A surface that mixes acidic and basic side chains poses a chemical problem: a binder charge that attracts one residue may repel its neighbour. The target here, a bacterial protein annotated as bacteriocin-protection, YdeI or OmpD-associated (possibly one domain of it), presented such a surface, with glutamates set among arginines and a lysine.

Target sequence: MPADLAGALALDPATAELWRGLTPLGRNEFVCWVEDAKKPETRQRRIRRTEEEMHEGKRRPCCWPGCKHRERTGR

Starting antibody Fv: VH: QVQLQESGGGLVNLGGSMTLSCVASGFTFNRARMSWVRQTPEKTLELVAAIRASGRDKYYPDTLKGRVTISRDNAKKTLYLQMSSLNFEDTALYYCARRDYGRPPGFYWGQGTTVTVSS VL: DIELTQSPPSLPVSLGDQVSISCRSSQSLEDDYGDLDLHWYLQKPGQSPKLVIYKASNRASGVPDRFSGSGSGTDFTLKISRVAAEDLGLYFCSQSMHEPTTFGSGTKLEIK

This is the structural model for those sequences.
């Protein structure tokens, strides 16, 4: 758990509760997505997006065609 | 109970501009992903724009880029759609919608506001 | 964008009939959890769309058990056993797998 992500999640009790409600796999995928960012601006955007997407009801980060980090084989 | 009330529709001239508004209640607006979805006279549903909770991340279809702007005022719990260079294809019923990806996923729809583009 | 092809576009019925509506996706709608991110809406005349079936086969709250959904990857079916008057209207499929959200072209269920 990176300290900047942990700090952002802790600022809001509702966000922290959503995070605790994820599976270990879902949490690891968000952590990996944040850590995959090469630029600090991208990293901060992904931290913000983690909070936003959880509040939208998503349980893992998006998997778009350019995201090489979290591509699953579909099983 | 989620409530969404659209306003600002009506008759508009070809090439004109207008702004639609949507006042929200019954949910935490500043955490919600919001969208405008329109239904054409042929009953086709099309996403017009979407915006994430902070207002920083917005989406537009390629065919609407440059003449449509979504925005939000989280303090007023209000969603906006600005449209310019209106053409006849923009005639539709415009729904304000909350987008949810949970269980169940889907849209919470307003009542809609009608935009009619005339010459 | 993901294309959703619905068929038929119109489905005239008698009350009590069993009917099926098809939705075909241009790409797989199976997510990483094994869920099928295809949903069905009913729009009754003068109303906004309402969710009927989500994630291919789950009935939304308050939806009668005469509604069922099935499918795999790219091919999905909504079935209604014993069509009632309250089931008439316009049915849409919609996908939530890929941005942007897209909708099928609609199927109008109406009395013969």
């Amino acid at each position: 758990m990176p300290a900047d992500l942990a700090g952002a999640l802790a600022l809001d009790p509702a966000t922290a509760e959503l995070w605790r409600g994820l599976t270990p796999l879902g949490r690891n995928e968000f952590v990996c997505w944040v850590e995959d960012a090469k630029k600090p601006e991208t990293r901060q955007r992904r931290i913000r997006r983690t909070e936003e997407e959880m509040h939208e009801g998503k349980r893992r980060p998006c998997c778009w065609p350019g995201c090489k980090h979290r591509e699953r084989t579909g099983r | 109970q989620v409530q969404l009330q659209e306003s600002g529709g009506g008759l508009v001239n070809l090439g004109g501009s207008m702004t639609l508004s949507c006042v929200a209640s019954g949910f935490t607006f500043n955490r919600a992903r919001m969208s405008w979805v329109r239904q054409t006279p042929e009953k086709t549903l099309e996403l017009v724009a979407a915006i994430r909770a902070s207002g920083r991340d917005k989406y537009y279809p390629d065919t609407l880029k440059g003449r449509v702007t979504i925005s939000r005022d989280n303090a007023k719990k209000t969603l906006y759609l600005q449209m310019s260079s209106l053409n006849f294809e923009d005639t539709a019923l415009y729904y304000c919608a909350r987008r949810d990806y949970g269980r169940p996923p889907g849209f919470y729809w307003g009542q809609g506001t009608t935009v009619t583009v005339s010459s | 964008d993901i294309e959703l092809t619905q068929s038929p576009p119109s489905l005239p019925v008698s009350l009590g009939d069993q009917v099926s509506i098809s939705c075909r996706s241009s790409q797989s709608l199976e997510d990483d959890y094994g869920d099928l991110d295809l949903h069905w809406y009913l729009q009754k005349p003068g109303q906004s769309p309402k969710l009927v079936i989500y994630k291919a086969s789950n009935r939304a709250s308050g939806v009668p058990d005469r509604f069922s959904g099935s499918g795999s990857g790219t091919d999905f079916t909504l079935k209604i056993s014993r069509v009632a008057a309250e089931d008439l209207g316009l049915y849409f499929c919609s996908q939530s797998m890929h941005e942007p959200t897209t909708f099928g072209s609609g199927t109008k269920l109406e009395i013969k």

Numbering runs sequentially along each chain and follows no antibody scheme. All structures and effects on binding came from computational prediction, not laboratory measurement.

In the starting model, heavy-chain CDR-H1 and CDR-H2 lay against the target helix running from R48 to E56, with CDR-H1 also reaching target D12 and T15. CDR-H3 met the end of that helix, and light-chain CDR-L1 touched target R60 in the following loop. Each variant was made from, and compared with, the best design so far, called the reference.

## Variant 1

Heavy-chain R52G and Y101S were examined together, and the result was a large predicted loss in binding relative to the starting design. Heavy-chain R52 had formed salt bridges with target E53 and E56, while the tyrosine had rested against target E56 and K58. No reliable pose was found without them. Stripping away both charge pairing and packing was the likely cause, and the reference stood.

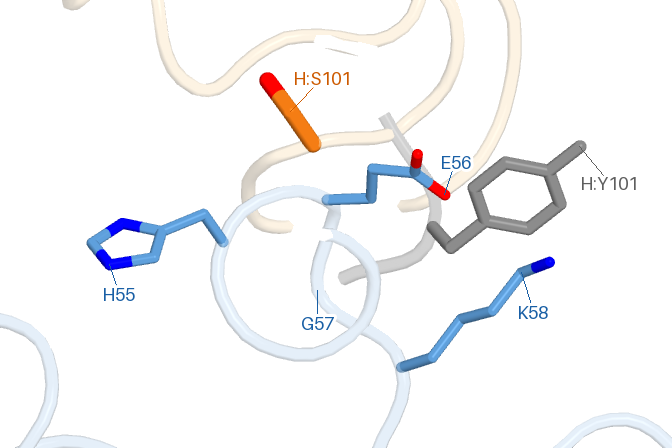
Heavy-chain Y101S, overlaid on the earlier pose near target H55, E56, G57 and K58, with the old side chain gray, the new one orange and target residues blue. The close-ups each come from a single predicted structure, whose polar contacts are dashed; the text follows the consensus of the predictions, so the two can differ.

## Variant 2

The binder bearing heavy-chain R56Y and light-chain Y33F outperformed the reference in prediction and replaced it. Heavy-chain R56 had pressed against target R48, bringing positive charges together. Tyrosine kept the packing without the charge, plausibly relieving repulsion. The light-chain ring lost its hydroxyl but stayed on target R60.

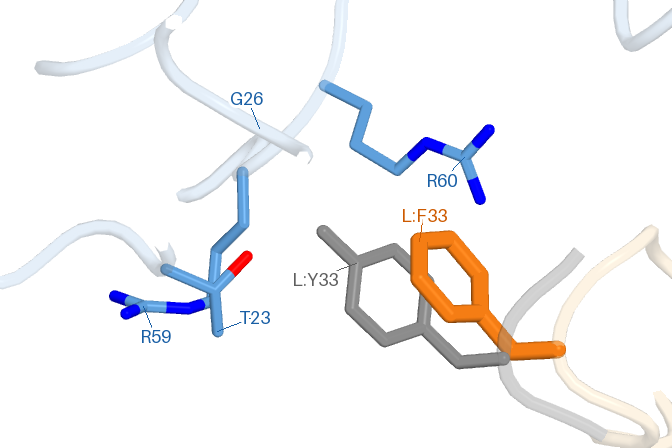
Light-chain Y33F with target T23, G26, R59 and R60.

## Variant 3

For heavy-chain Y101F with light-chain F33Y, predicted binding moved in neither direction. Phenylalanine preserved the backbone hydrogen bond to target E56 and the packing on E56 and K58, suggesting that the hydroxyl mattered little. The restored light-chain tyrosine still met target R60, and light-chain D32 gained a salt bridge to that arginine. Neither mutation was kept.

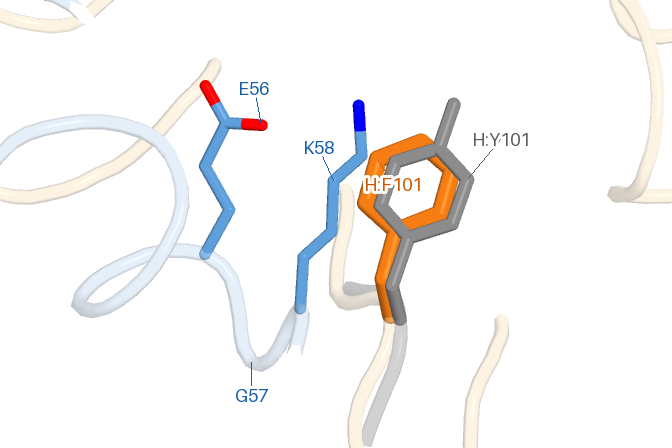
Heavy-chain Y101F with target E56, G57 and K58.

## Variant 4

With heavy-chain G102E and light-chain M97H, the model indicated, binding would probably be about unchanged. The glycine had only grazed target E56 and G57, whereas glutamate lay against G57 and formed a salt bridge with target R59. Light-chain position 97 made no lasting contact either way. The pose shifted, the added contacts brought no net benefit, and the reference remained.

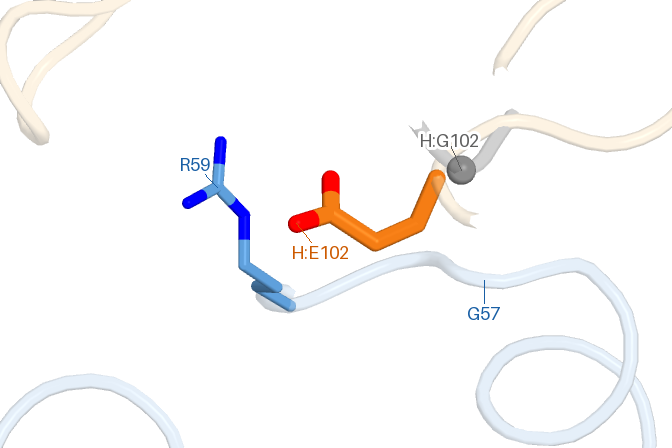
Heavy-chain G102E with target G57 and R59.

## Variant 5

Introducing heavy-chain R33D and light-chain D32H was predicted to weaken binding greatly, and no dependable pose emerged. Heavy-chain R33 had lain against target E56, so aspartate probably set acid against acid. Light-chain D32 had only brushed target R70, though its share in the loss could not be separated.

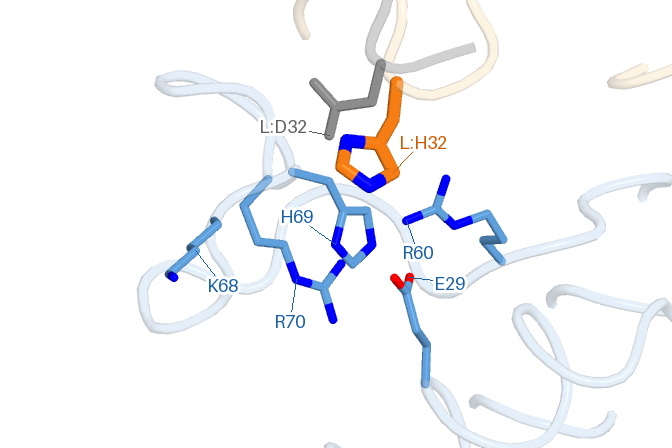
Light-chain D32H, overlaid on the earlier pose near target E29, R60, K68, H69 and R70.

## Variant 6

Heavy-chain D100S and G102F were assessed together, and the result was a predicted gain over the reference. Heavy-chain position 100 skimmed target E56 before and after, but serine removed a negative charge near that glutamate. Where glycine had offered almost nothing, phenylalanine spread across target L18, H55, E56 and G57, and heavy-chain Y101 also gained contact with G57. Burying a ring against this partly nonpolar patch probably helped. Both mutations were carried forward.

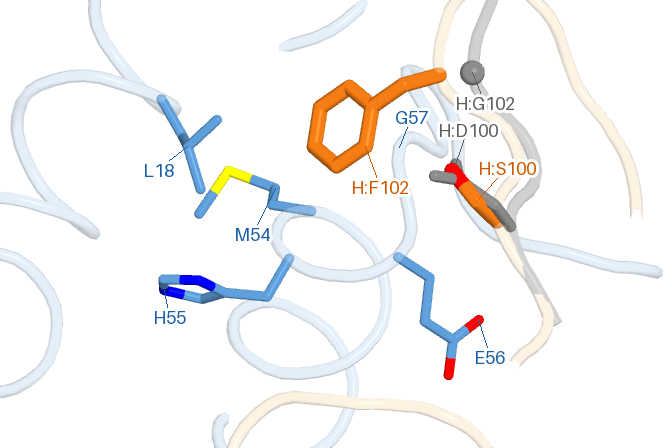
Heavy-chain G102F and D100S with target L18, M54, H55, E56 and G57.

## Variant 7

The binder carrying heavy-chain P105A and light-chain M97L underperformed the reference in the model. Neither position touched the target steadily, yet heavy-chain R33 lost its salt bridge to target E56, and heavy-chain S54 its hydrogen bond to target R48. Proline restricts the backbone, so its removal may have loosened CDR-H3.

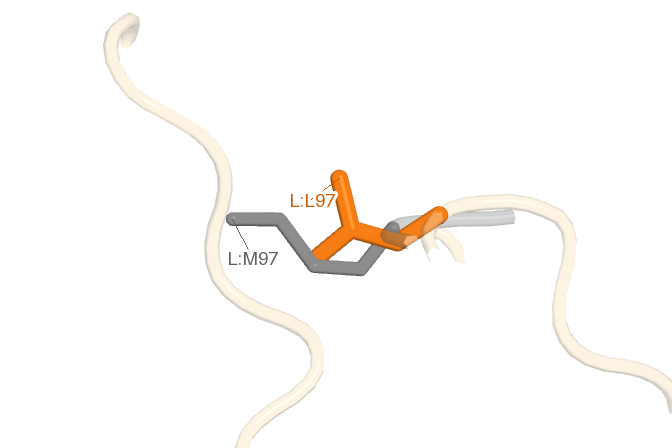
Light-chain M97L, with no target residue near enough to draw.

## Variant 8

For heavy-chain Y56R with light-chain E99D, the predicted direction of binding was downward. The arginine brought back the like-charge pairing with target R48. Light-chain E99 had formed a salt bridge with target K58, which aspartate, one methylene shorter, scarcely reached. Either change could have explained the loss.

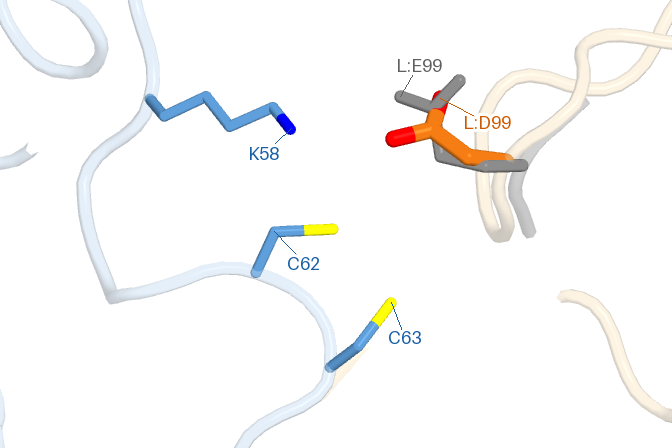
Light-chain E99D with target K58, C62 and C63.

## Variant 9

With light-chain D35E, M97L and P100L, the model suggested, binding would probably improve, and this variant became the reference. None of these positions held a steady target contact before or after, so direct contacts did not explain the gain. Small loop adjustments may have: light-chain D32 gained a backbone hydrogen bond to target R60, light-chain F33 reached target R59, and heavy-chain R52 settled against target E52, although heavy-chain S54 lost its bond to target R48. The presence of M97L here also made heavy-chain P105A the likelier cause of the loss in variant 7.

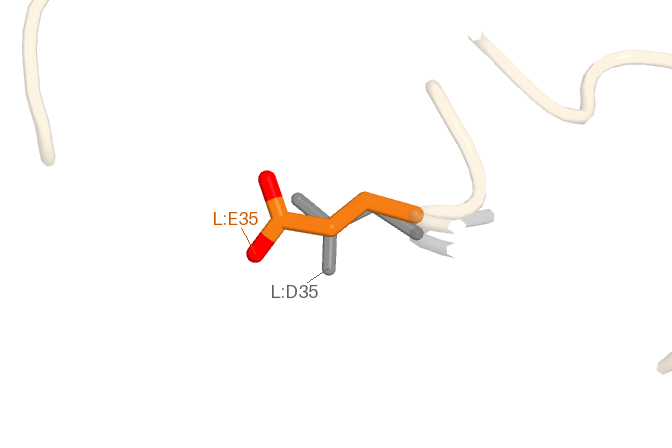
Light-chain D35E, with no target residue within drawing range.

## Variant 10

Introducing light-chain E30W and F33M was expected to leave binding about the same. Tryptophan reached target R75 from a previously unengaged position, while methionine held target R60 but gave up R59. The salt bridge from light-chain E99 to target K58 also disappeared. Gains and losses may have cancelled, and neither mutation was retained.

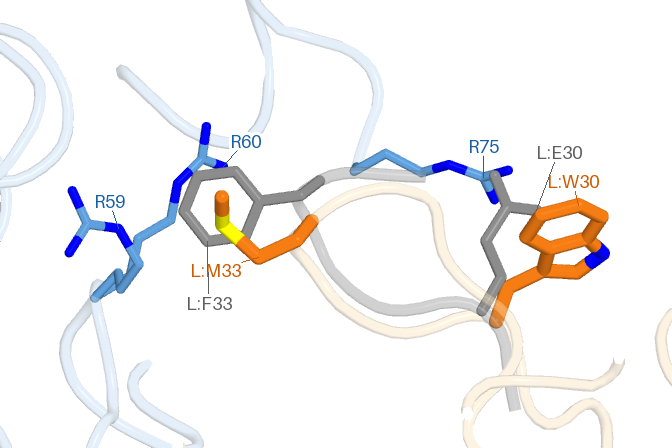
Light-chain F33M and E30W with target R59, R60 and R75.

## Variant 11

Heavy-chain R31E and S54Y were evaluated, and the result was a steep computed loss in binding, with no reliable pose. The arginine had paired with target D12 and E51, hydrogen-bonded to T15 and leaned on H55. Glutamate presumably repelled those acids. The serine had hydrogen-bonded to target E52, where tyrosine may have been too bulky.

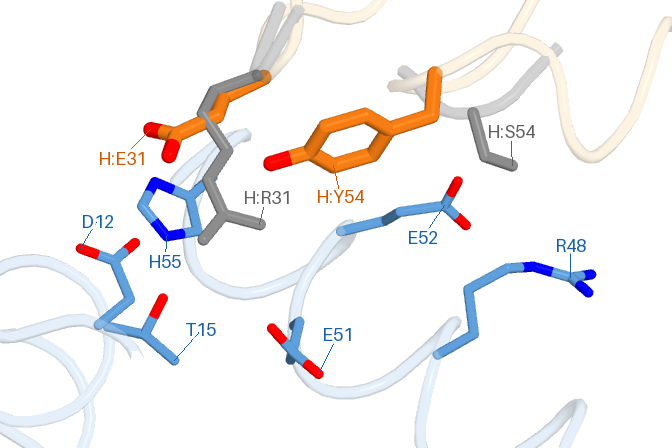
Heavy-chain R31E and S54Y, overlaid on the earlier pose near target D12, T15, R48, E51, E52 and H55.

## Variant 12

The binder bearing heavy-chain S54N and Y56I with light-chain F33P fell far below the reference in prediction. The old residues had engaged target E52, R48 and the R59–R60 pair, respectively. The variant adopted a different pose in which none of the replacements made steady contact, perhaps because several supports were disturbed at once.

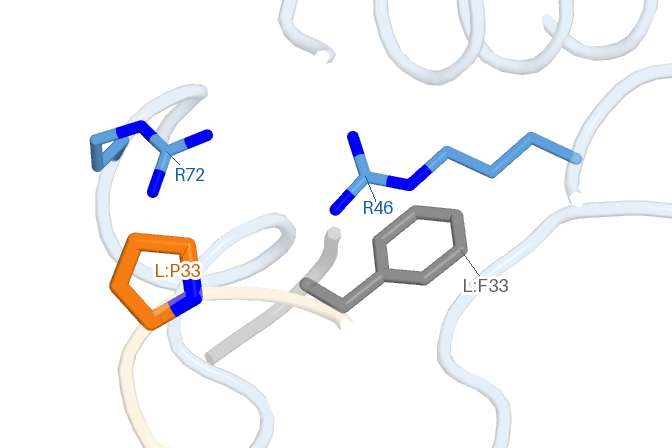
Light-chain F33P near target R46 and R72, with the old binder overlaid on the new pose.

## Variant 13

For heavy-chain R31K with light-chain E99Y, predicted binding went sharply downward. Lysine kept the salt bridge to target E51 but lost the one to D12 and the hydrogen bond to T15, probably because its amine cannot span partners as arginine's broad guanidinium can. Tyrosine gave up the salt bridge to target K58, and light-chain D32 lost its bond to target R60. Both mutations may have contributed.

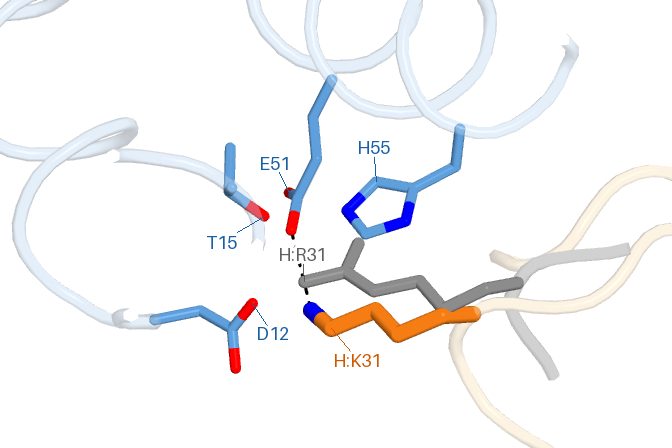
Heavy-chain R31K with target D12, T15, E51 and H55.

## Variant 14

With heavy-chain R31T and A53E, the model indicated, binding would probably be severely compromised, and the binder could not be placed with confidence. Threonine was short and uncharged, a poor substitute opposite target D12 and E51. The alanine had sat just within reach of target E52, so glutamate there likely added repulsion.

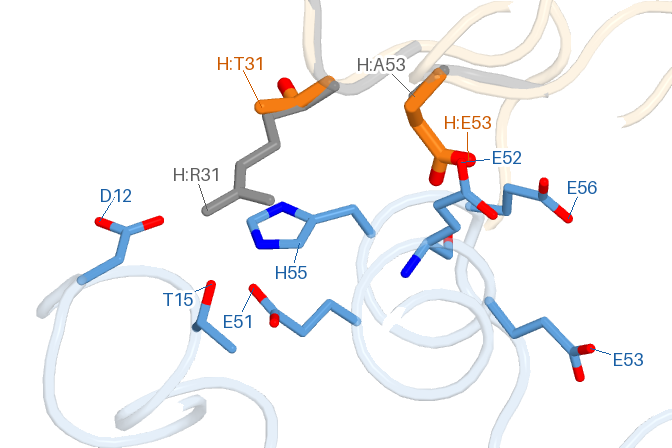
Heavy-chain R31T and A53E, overlaid on the earlier pose near target residues including D12, T15, E51 and E52.

## Variant 15

Introducing heavy-chain P105A with light-chain F33Y and H98E was predicted to weaken binding greatly. Tyrosine retained target R60 but not R59, and the other mutated positions had no steady contacts. Salt bridges vanished between heavy-chain R33 and target E56, and between light-chain E99 and target K58. The former had also broken in variant 7, again suggesting an indirect role for the proline.

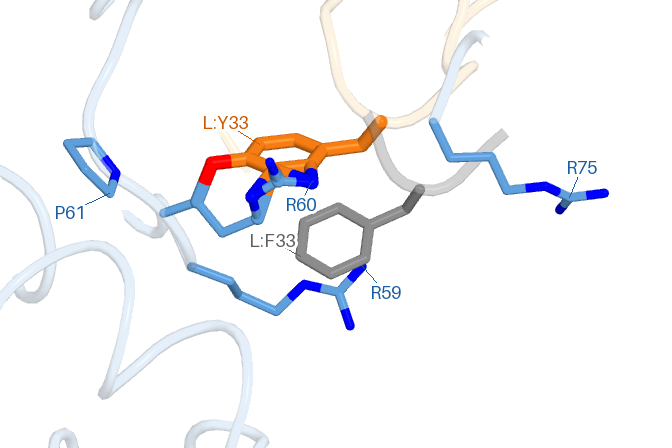
Light-chain F33Y with target R59, R60, P61 and R75.

## Variant 16

Heavy-chain Y101G and light-chain E30Q were examined, and the result was a predicted loss relative to the reference. Glycine preserved the backbone hydrogen bond to target E56 but none of the ring's packing on E56, G57 and K58, a likely cost. Light-chain position 30 remained unengaged. Elsewhere, light-chain D32 lost its bonds to target R60 and R70, and light-chain E99 its bridge to target K58.

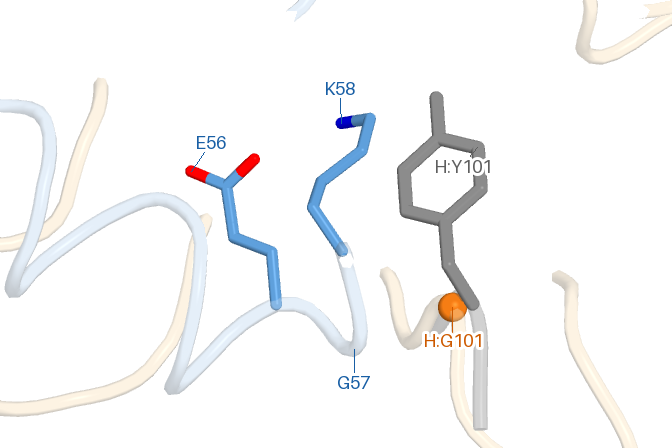
Heavy-chain Y101G with target E56, G57 and K58.

## Variant 17

The binder carrying heavy-chain R31Y and R52E was modelled as far weaker than the reference, without a dependable pose. Tyrosine could not replace the salt bridges to target D12 and E51. Heavy-chain R52 had sat near positive target R49 and K58, but it had also bridged to E56 and touched E52, acids that probably repelled the new glutamate.

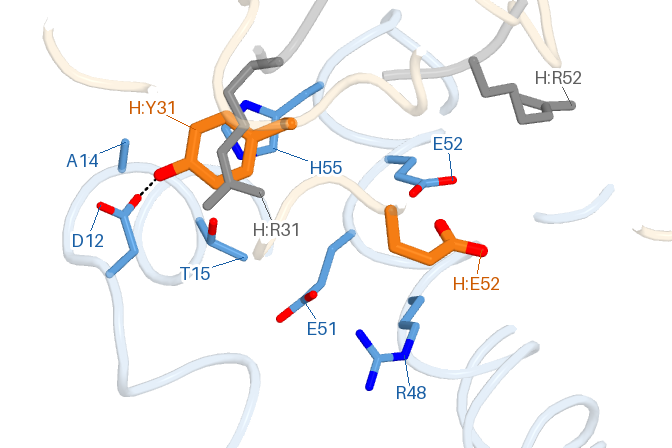
Heavy-chain R31Y and R52E, overlaid on the earlier pose near target residues including D12, E51, E52 and H55.

## Variant 18

For heavy-chain F102L and P105A with light-chain L36N, predicted binding fell steeply. Leucine touched only target G57, giving up the ring's contacts with L18, H55 and E56. Heavy-chain R52 left target E52, while heavy-chain S54 regained its bond to target R48. The other mutated positions made no steady contact but may have altered loop shape, so leucine alone could not be blamed.

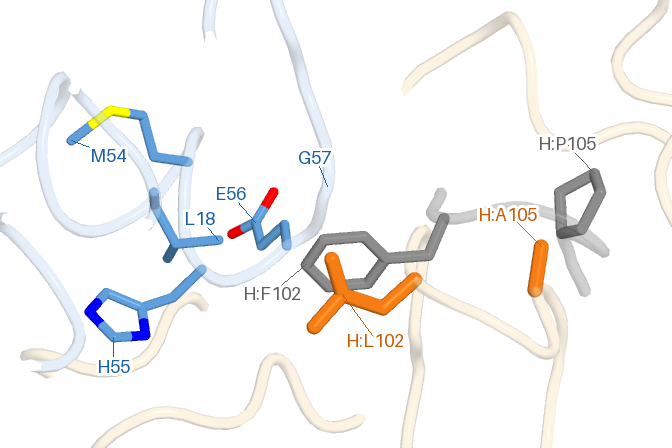
Heavy-chain F102L and P105A with target L18, M54, H55, E56 and G57.

## What the predictions favored

Variant 9 was the best design overall, predicted to bind far better than the start and with a confidently modelled interface. It carried heavy-chain R56Y, D100S and G102F, and light-chain Y33F, D35E, M97L and P100L.

Final sequence: VH: QVQLQESGGGLVNLGGSMTLSCVASGFTFNRARMSWVRQTPEKTLELVAAIRASGYDKYYPDTLKGRVTISRDNAKKTLYLQMSSLNFEDTALYYCARRSYFRPPGFYWGQGTTVTVSS VL: DIELTQSPPSLPVSLGDQVSISCRSSQSLEDDFGELDLHWYLQKPGQSPKLVIYKASNRASGVPDRFSGSGSGTDFTLKISRVAAEDLGLYFCSQSLHELTTFGSGTKLEIK

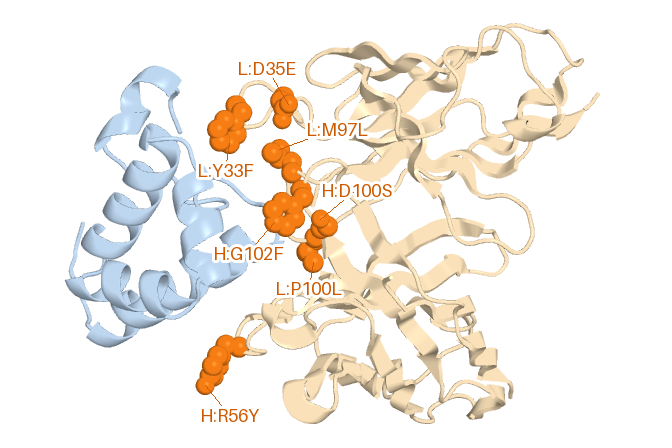
The whole final complex, with the target pale blue, the binder pale orange and side chains that differ from the start as orange spheres.

Because mutations came in groups, preferences at single positions remain inferences. The predictions favored heavy-chain arginines facing the target's acids: R31 for D12 and E51, and R33 and R52 for E56. They favored small residues at heavy-chain 53 and 54, with the serine hydrogen-bonding to target E52, and a neutral tyrosine at heavy-chain 56 against target R48, whose charge heavy-chain D57 met. Aromatic rings at heavy-chain 101 and 102 covered target L18 and H55 to K58. The target's basic loop suited a light-chain packing residue such as F33 over R59 and R60, and light-chain E99, long enough to reach K58.

The predictions disfavored variants that replaced those arginines, even with lysine at heavy-chain 31, put like charges face to face, shrank the CDR-H3 rings, or removed heavy-chain P105, which appeared to support the interface without touching the target steadily.